# Design review: a minibinder for a thioesterase domain-containing protein

The starting design is an 89-residue minibinder that lies along an exposed strand of its target, a thioesterase domain-containing protein.

Target sequence: MRKEKYITDLEQWKKGFTFFHEVKVRFSETDMFGHLNNTVPFAYFEEARIEYFKHLGFMSDWTNPLHDTIPVVADLQCDYLKQIFFDEKLKVYVKAETIGNSSVDIHYMAIDEHGRMGFTGRGTVVQISRHTGKGVAWTEEMKTLFMGEKSLLGK

Starting binder: PPGVFIGIEIRRIRNFDTDDEEYEVVIRVPGDNGNRARFEFRFDDDDDLPDFLRDNFPDEFAEQLADFPGFDAEYVLRIVRAALDISLQ

The predicted pose of the binder on its target:
Amino acid sequence: MRKEKYITDLEQWKKGFTFFHEVKVRFSETDMFGHLNNTVPFAYFEEARIEYFKHLGFMSDWTNPLHDTIPVVADLQCDYLKQIFFDEKLKVYVKAETIGNSSVDIHYMAIDEHGRMGFTGRGTVVQISRHTGKGVAWTEEMKTLFMGEKSLLGK
Amino acid sequence: PPGVFIGIEIRRIRNFDTDDEEYEVVIRVPGDNGNRARFEFRFDDDDDLPDFLRDNFPDEFAEQLADFPGFDAEYVLRIVRAALDISLQ
């Protein structure tokens, strides 16, 4: 399925983000033209995704070698909206957009210090068994945590 | 300033013969009429990726990249390798 149009209502989509991870562009991350290397946003997404999962409380189990389930990235997408330069600070926002039985579509939005979008992205994460390689359903607790604080705050 | 709208998508696809995996890489760049041009590369873990991209790099993709110095097939290969290393490990 083609997912390049994962943003249908930009203002509503942006409002769904609450969690972010901050990064600062290093000199080694820029190319010969002074621009952020196009490979680097995937690394920023990984950092932010891991911090997001830590925030949700999932990483202790997934990093435990005795725990049967692990997350696997099935796809990843980045859309570059403007050039990013050395020493810029970015807030990389992360949210769970669509939650399947054993999968979640994670969305990302990188915002610079002036509130401008530098790049966006998405990627599907699947929980699988270490032993079988097959998908393992999210628990109801995990689904609730993915739906986020807005579900809890809406009381 | 050169604003380049580039979209990169990488997918892991299980092929029809079960245990083998294929990968799809989709690259989108600005095209005529504000629509993005879309280029697809599909390969498996047996392919020599540099040779595969060289053999399958479409001429129309090279024409659209002509306005972006330094953004050639080797640069695309570098992006693909880095993305595969990050997302699939």
């Amino acid at each position: 399925m083609r997912k390049e149009k994962y943003i249908t209502d930009l203002e509503q989509w942006k409002k769904g983000f609450t969690f972010f991870h901050e990064v600062k562009v290093r000199f080694s991350e820029t190319d010969m033209f002074g621009h952020l290397n196009n490979t680097v946003p995937f690394a920023y997404f990984e950092e932010a995704r891991i911090e997001y999962f830590k925030h949700l409380g999932f990483m202790s189990d997934w990093t435990n070698p005795l725990h049967d389930t692990i997350p696997v990235v099935a796809d990843l997408q980045c859309d570059y909206l403007k050039q990013i330069f050395f020493d810029e600070k970015l807030k990389v926002y992360v949210k769970a957009e669509t939650i399947g039985n054993s999968s979640v579509d994670i969305h990302y939005m990188a915002i610079d210090e002036h509130g401008r979008m530098g790049f966006t992205g998405r990627g599907t994460v699947v929980q699988i068994s270490r032993h079988t390689g097959k998908g393992v359903a999210w628990t109801e607790e995990m689904k609730t945590l993915f739906m986020g604080e807005k579900s809890l705050l809406g009381k | 300033p050169p604003g380049v709208f580039i979209g990169i998508e990488i997918r892991r696809i299980r092929n029809f013969d079960t245990d083998d995996e294929e990968y799809e890489v989709v690259i989108r760049v600005p095209g005529d009429n504000g629509n993005r041009a879309r280029f697809e590369f599909r390969f498996d873990d047996d392919d020599d990726l540099p040779d595969f991209l060289r053999d399958n790099f479409p001429d129309e993709f090279a024409e659209q990249l002509a306005d972006f110095p330094g953004f050639d097939a080797e640069y695309v290969l570098r992006i693909v390798r880095a993305a595969l290393d990050i997302s699939l490990q």

The binder's first strand pairs with the target's, with Ile6, Ile8, Ile10 and Arg12 making backbone hydrogen bonds to target Tyr80, Cys78, Leu76 and Ala74. Its third helix rests against the surface around target Thr39 and Phe42, while binder Arg28 and Arg38 form salt bridges with target Glu4.

Every structure and outcome here comes from computation, with nothing measured in an assay. Each candidate is built from and compared with the reference, the best design so far.

## 1. E9D + R28K + R36W + S87E

Predicted binding is much weaker, with no reliable pose. The substitutions disturb Glu9's contact with target Gln77, Arg28's salt bridges and Ser87's contact with target Val73 and Leu76. Charge beside those hydrophobic residues may be costly, but no single cause is isolated.

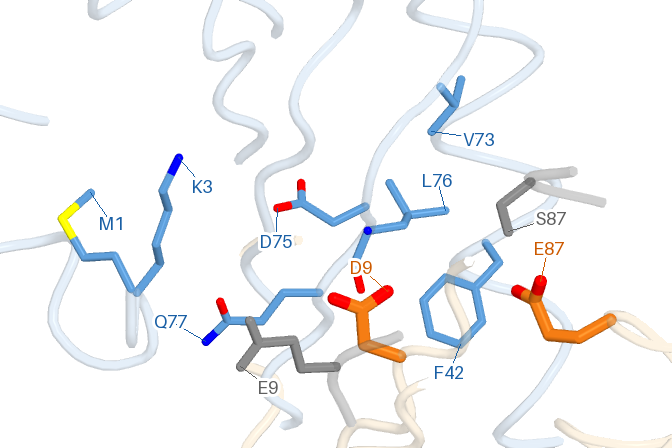
E9D and S87E overlaid on the reference pose near target Val73, Leu76 and Gln77, with old side chains gray, new ones orange and target residues blue. Here and below, any dashes link polar atoms that lie close in one sampled model; the text counts only contacts that most of the models share.

## 2. R78W

Predicted binding is about the same. Arg78, on the third helix, only grazes target Thr39. Tryptophan leans on target Asn38 instead, but the added contact brings no clear benefit, so the reference stays.

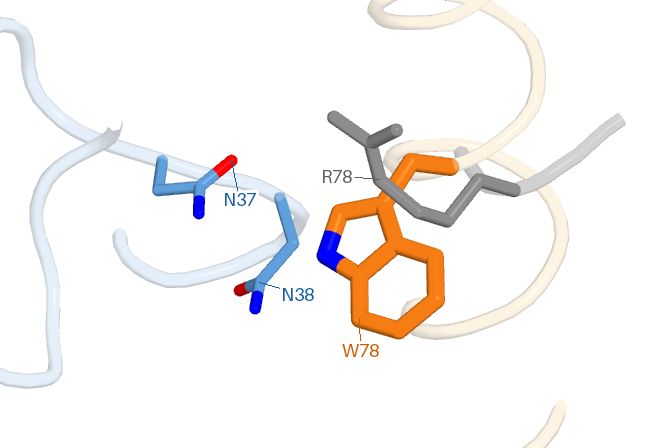
R78W beside target Asn37 and Asn38.

## 3. E9G

This is an equally good predicted binder, and the reference stands. Glycine gives up most of the first strand's contact with target Gln77, and Arg28 loses its salt bridge to target Glu4. The glutamate appears dispensable.

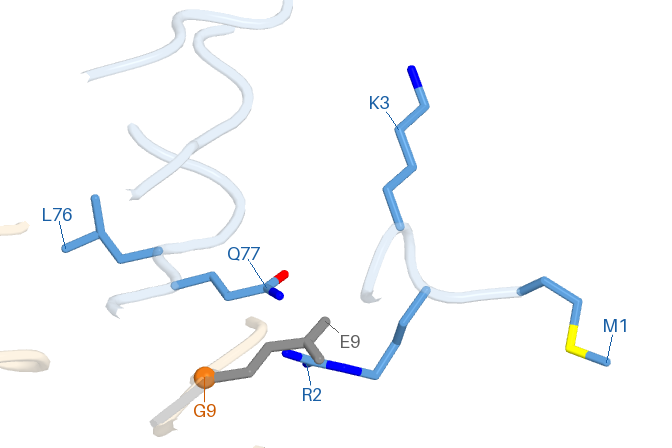
E9G near target Leu76 and Gln77.

## 4. I8Q

Predicted binding is essentially unchanged. Ile8 packs against target Phe42 and Tyr80 and pairs with target Cys78, whereas Gln8 pairs with target Val73 in a different pose. The tie therefore says little about glutamine in the original site, and it is not kept.

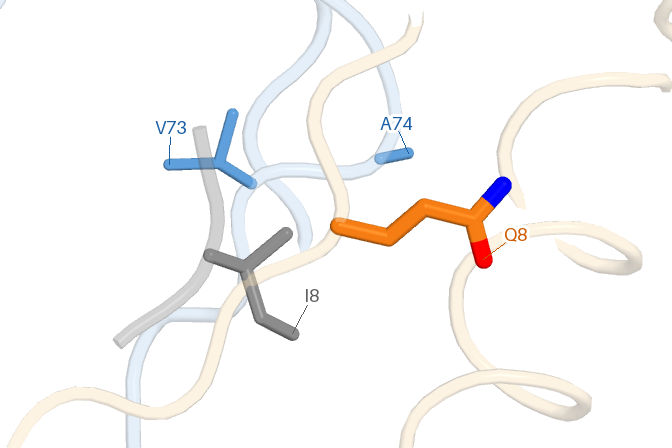
I8Q near target Val73 and Ala74, with the reference laid onto the candidate's pose.

## 5. E9A

Predicted binding is stronger, making this the new reference. Alanine keeps the contact with target Gln77, although Arg28's salt bridge to target Glu4 disappears. A methyl group may suit this spot by shedding charge near target Asp75 and Asp79 while preserving the packing that glycine loses.

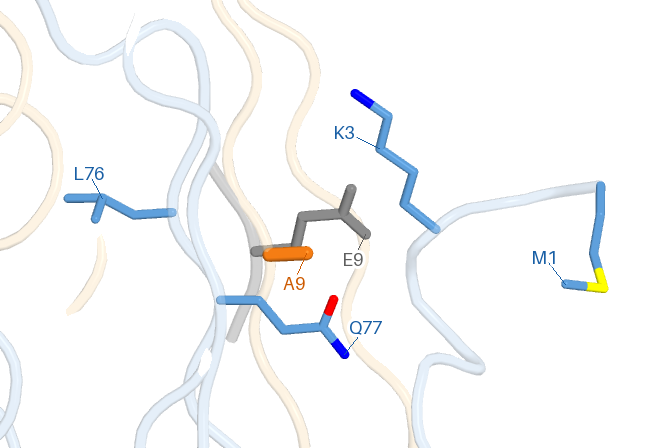
E9A beside target Leu76 and Gln77.

## 6. R11Q + R12E + Y75S + A82V

The candidate is a far poorer predicted binder and has no dependable pose. In the reference, Arg11 lies against target Asp75, Arg12 pairs with target Ala74, Tyr75 hydrogen-bonds to the backbone of target Asn38, and Ala82 meets target Thr39. Losing positive charge near the aspartate could matter, as could either helix substitution.

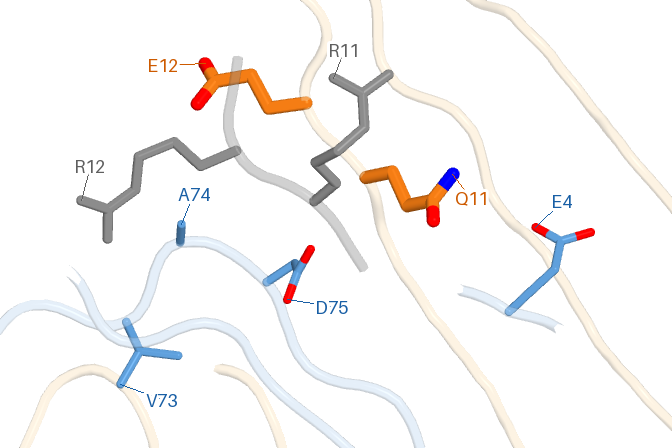
R11Q and R12E overlaid on the reference pose near target Val73, Ala74 and Asp75.

## 7. R38F

Predicted binding weakens. Arg38, on the third strand, forms a salt bridge with target Glu4, while phenylalanine merely brushes target Arg2. The lost charge pair is the likely cost, and new contacts from binder Arg11 and Val26 do not make up for it.

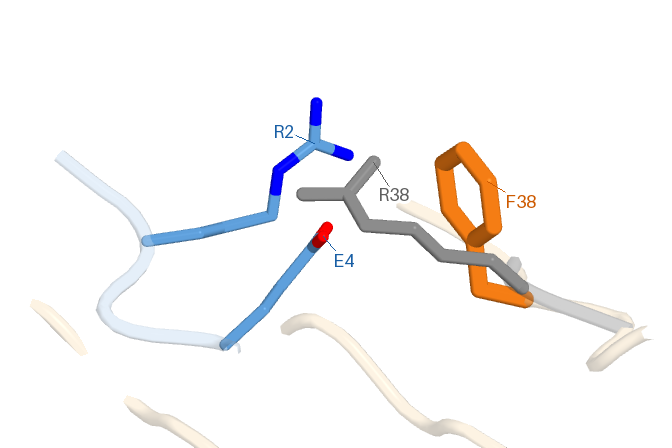
R38F near target Arg2 and Glu4.

## 8. G7V + A9M + R28H + E40W

Predicted binding is far weaker, and the binder cannot be placed with confidence. Valine and methionine add bulk to the pairing strand near target Gln77 and Cys78, and histidine is a poor substitute in Arg28's salt bridge to target Asp79. Glu40 has no consistent target contact to lose. The effects cannot be separated.

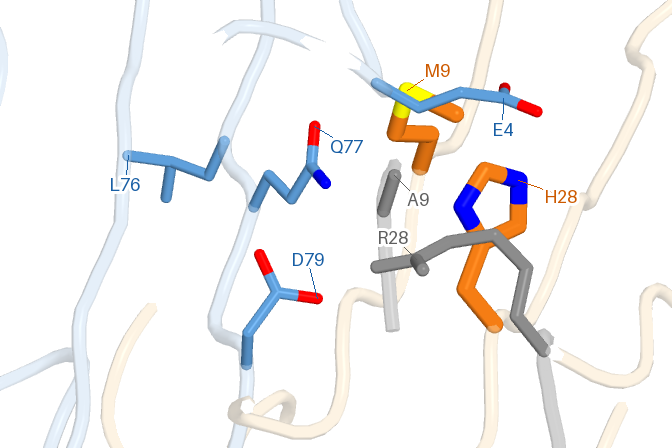
A9M and R28H overlaid on the reference pose near target Glu4, Gln77 and Asp79.

## 9. I8V + R28K + Y75E + R78E

This is a poorer predicted binder. Val8 keeps the backbone bond to target Cys78, and Glu78 remains marginal. Lys28, however, loses the salt bridge to target Asp79, and Glu75 loses the hydrogen bond to target Asn38. Either loss could contribute.

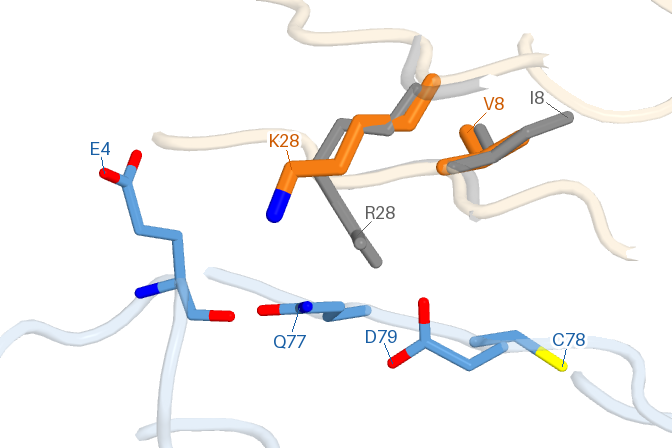
I8V and R28K near target Glu4, Cys78 and Asp79.

## 10. A83K

Predicted binding drops sharply, leaving no trustworthy pose. Ala83 sits where the third helix meets target Phe42. A long, charged lysine probably cannot fit against the ring without pushing the helix away.

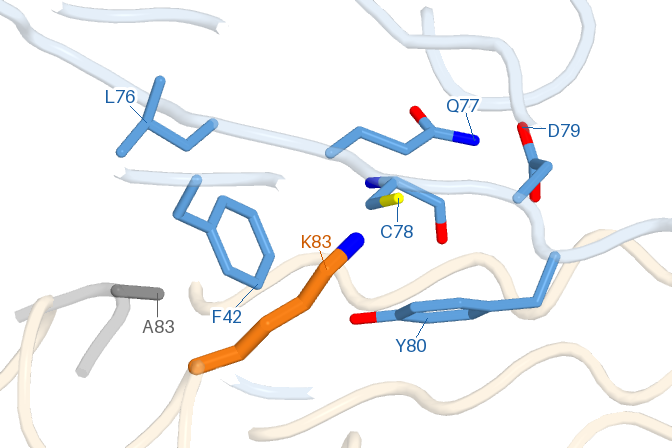
A83K overlaid on the reference pose near target Phe42, Leu76 and Tyr80.

## 11. P1S + F5Y + G7R + Q89N

Predicted binding is weaker. Ser1 loses proline's packing against target Ile7, Leu81 and Thr120. Arg7 gains a salt bridge to target Asp79, but Arg28 loses its own, suggesting competition for one partner. Tyr5 keeps phenylalanine's contacts, and Asn89 gives up only a faint touch on target Glu46.

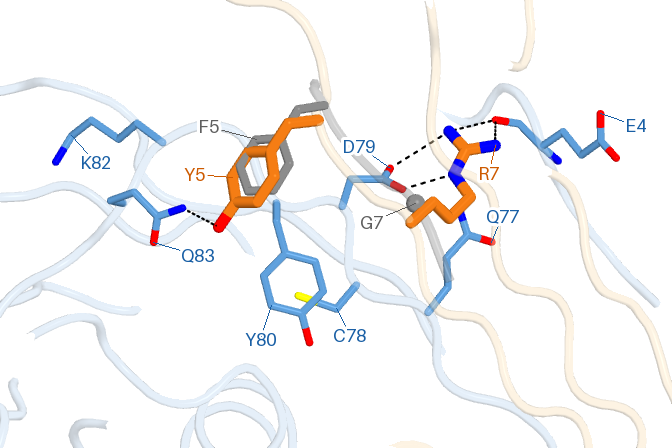
F5Y and G7R near target Glu4, Asp79, Tyr80 and Lys82.

## 12. F5Y + I6M + I8V + D47E

The candidate is a better predicted binder and becomes the reference. Met6 retains the backbone bond to target Tyr80 and adds packing against it, plausibly because a flexible, nonpolar chain settles well on an aromatic ring. Tyr5 and Val8 preserve their predecessors' contacts, and Glu47 makes no steady contact. All four carry forward, and none can take sole credit.

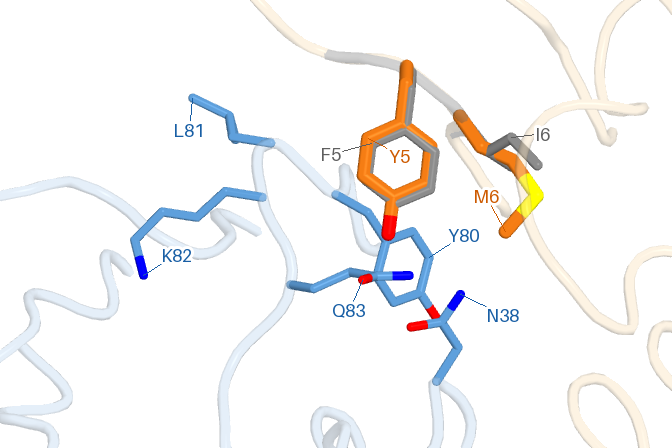
F5Y and I6M near target Asn38, Tyr80, Leu81 and Lys82.

## 13. I10H

Predicted binding is much weaker. Histidine keeps the first strand's backbone bond to target Leu76, but the pose shifts, and the third helix loses contacts with target Asn38, Thr39 and Phe42. The polar ring may disrupt how strand and helix fit together.

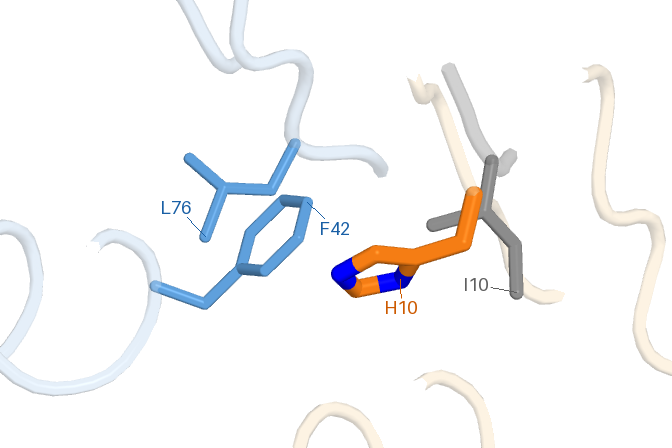
I10H near target Phe42 and Leu76.

## 14. I10M

Methionine also makes a far poorer predicted binder. The backbone bond to target Leu76 survives and some packing is gained elsewhere, so the contacts do not explain the drop. Hydrophobicity alone seems insufficient here.

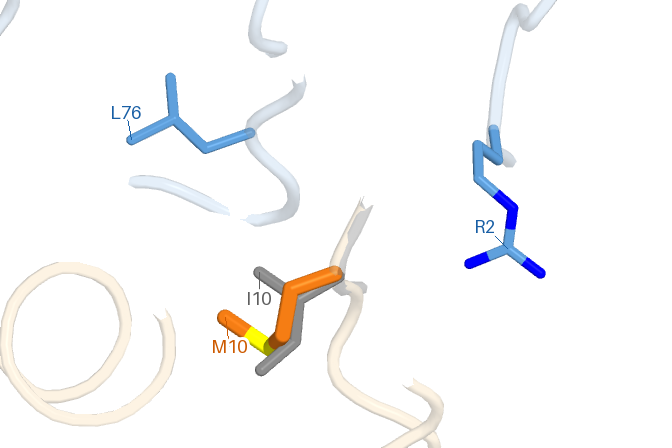
I10M near target Arg2 and Leu76.

## 15. I79T

Predicted binding falls steeply, and no convincing pose emerges. Ile79 packs the third helix against target Asn38 and Phe42. Threonine is smaller and more polar, and likely leaves this contact underfilled.

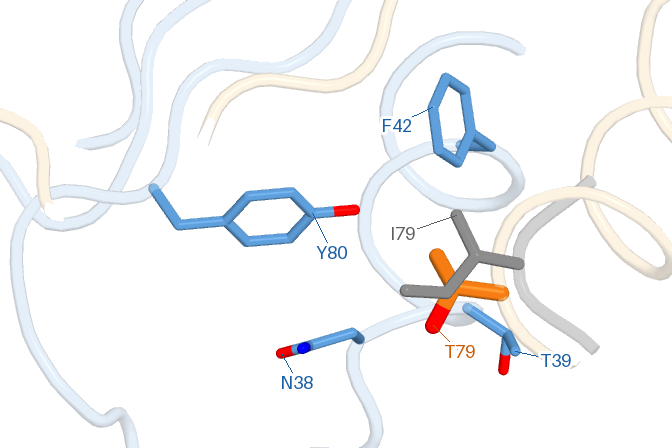
I79T overlaid on the reference pose near target Asn38, Thr39, Phe42 and Tyr80.

## 16. V8L + E24D + R38T + E40R

Predicted binding is much weaker, again without a reliable pose. Threonine removes Arg38's salt bridge to target Glu4, echoing candidate 7, and leucine reshapes the residue paired with target Cys78. Glu24 and Glu40 have no steady target contact, though effects on the binder's fold cannot be excluded.

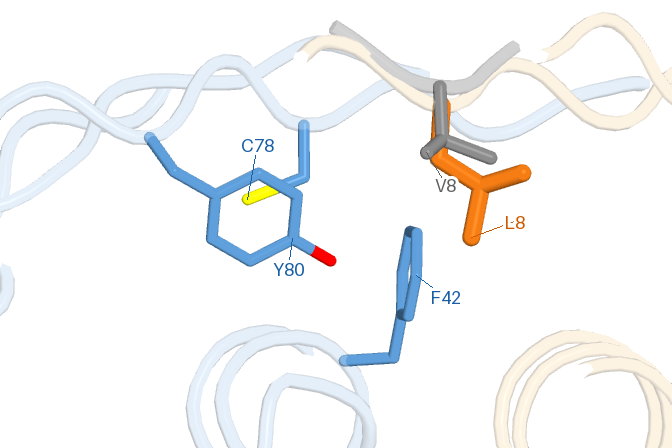
V8L overlaid on the reference pose near target Phe42, Cys78 and Tyr80.

## 17. S87L

Predicted binding strengthens, and this becomes the reference. Ser87, near the end of the third helix, now only skims target Val73 and Leu76. Leucine packs against target Asp75 and Leu76, apparently filling space that serine leaves open. Binder Pro1 also reaches target Met117, and Tyr5 gains a hydrogen bond to target Asn38.

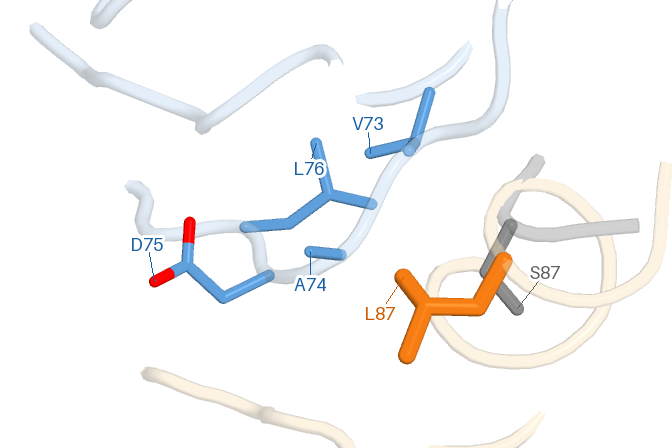
S87L beside target Val73, Ala74, Asp75 and Leu76.

## 18. I10L

The result is a poorer predicted binder. Leucine retains the backbone bond to target Leu76, and added helix contacts offer no explanation for the decline. Since histidine, methionine and leucine all fall short, isoleucine's β-branched shape, which favors strands, may be what matters.

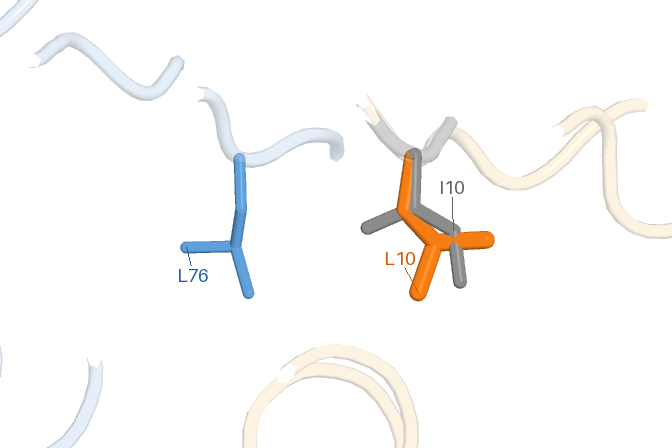
I10L beside target Leu76.

The best design overall is candidate 17, a far better predicted binder than the start, with a confidently modelled interface. It carries F5Y + I6M + I8V + E9A + D47E + S87L.

Final binder: PPGVYMGVAIRRIRNFDTDDEEYEVVIRVPGDNGNRARFEFRFDDDEDLPDFLRDNFPDEFAEQLADFPGFDAEYVLRIVRAALDILLQ

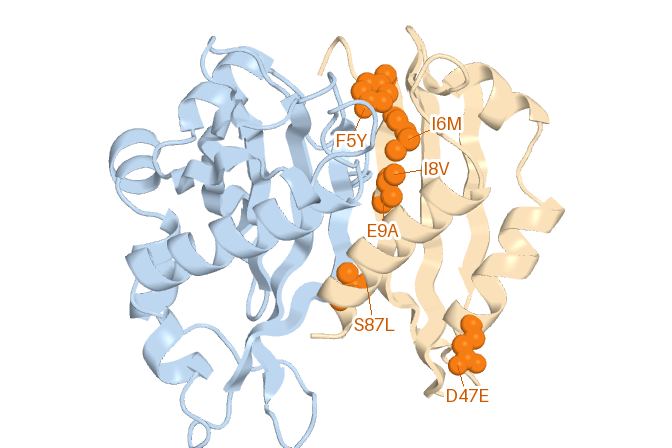
The final complex, with the target pale blue, the binder pale orange and side chains that differ from the start as orange spheres.

## What the target wants

The predictions favor a strand paired along target Ala74 to Tyr80, with a helix covering the surface around target Phe42. On the binder's strand, they favor alanine at 9 and isoleucine at 10, and accommodate an aromatic residue at 5, methionine at 6 and valine or isoleucine at 8. On its helix, they favor a substantial hydrophobic side chain at 79, a small one at 83 and leucine at 87.

Binder Arg38 is worth keeping opposite target Glu4. Pro1, Arg28 and Tyr75 also look useful, though they are altered only in combinations. The predictions argue against a long, charged side chain at 83, a smaller polar one at 79 and even conservative replacements at 10, where intact backbone pairing does not ensure strong predicted binding.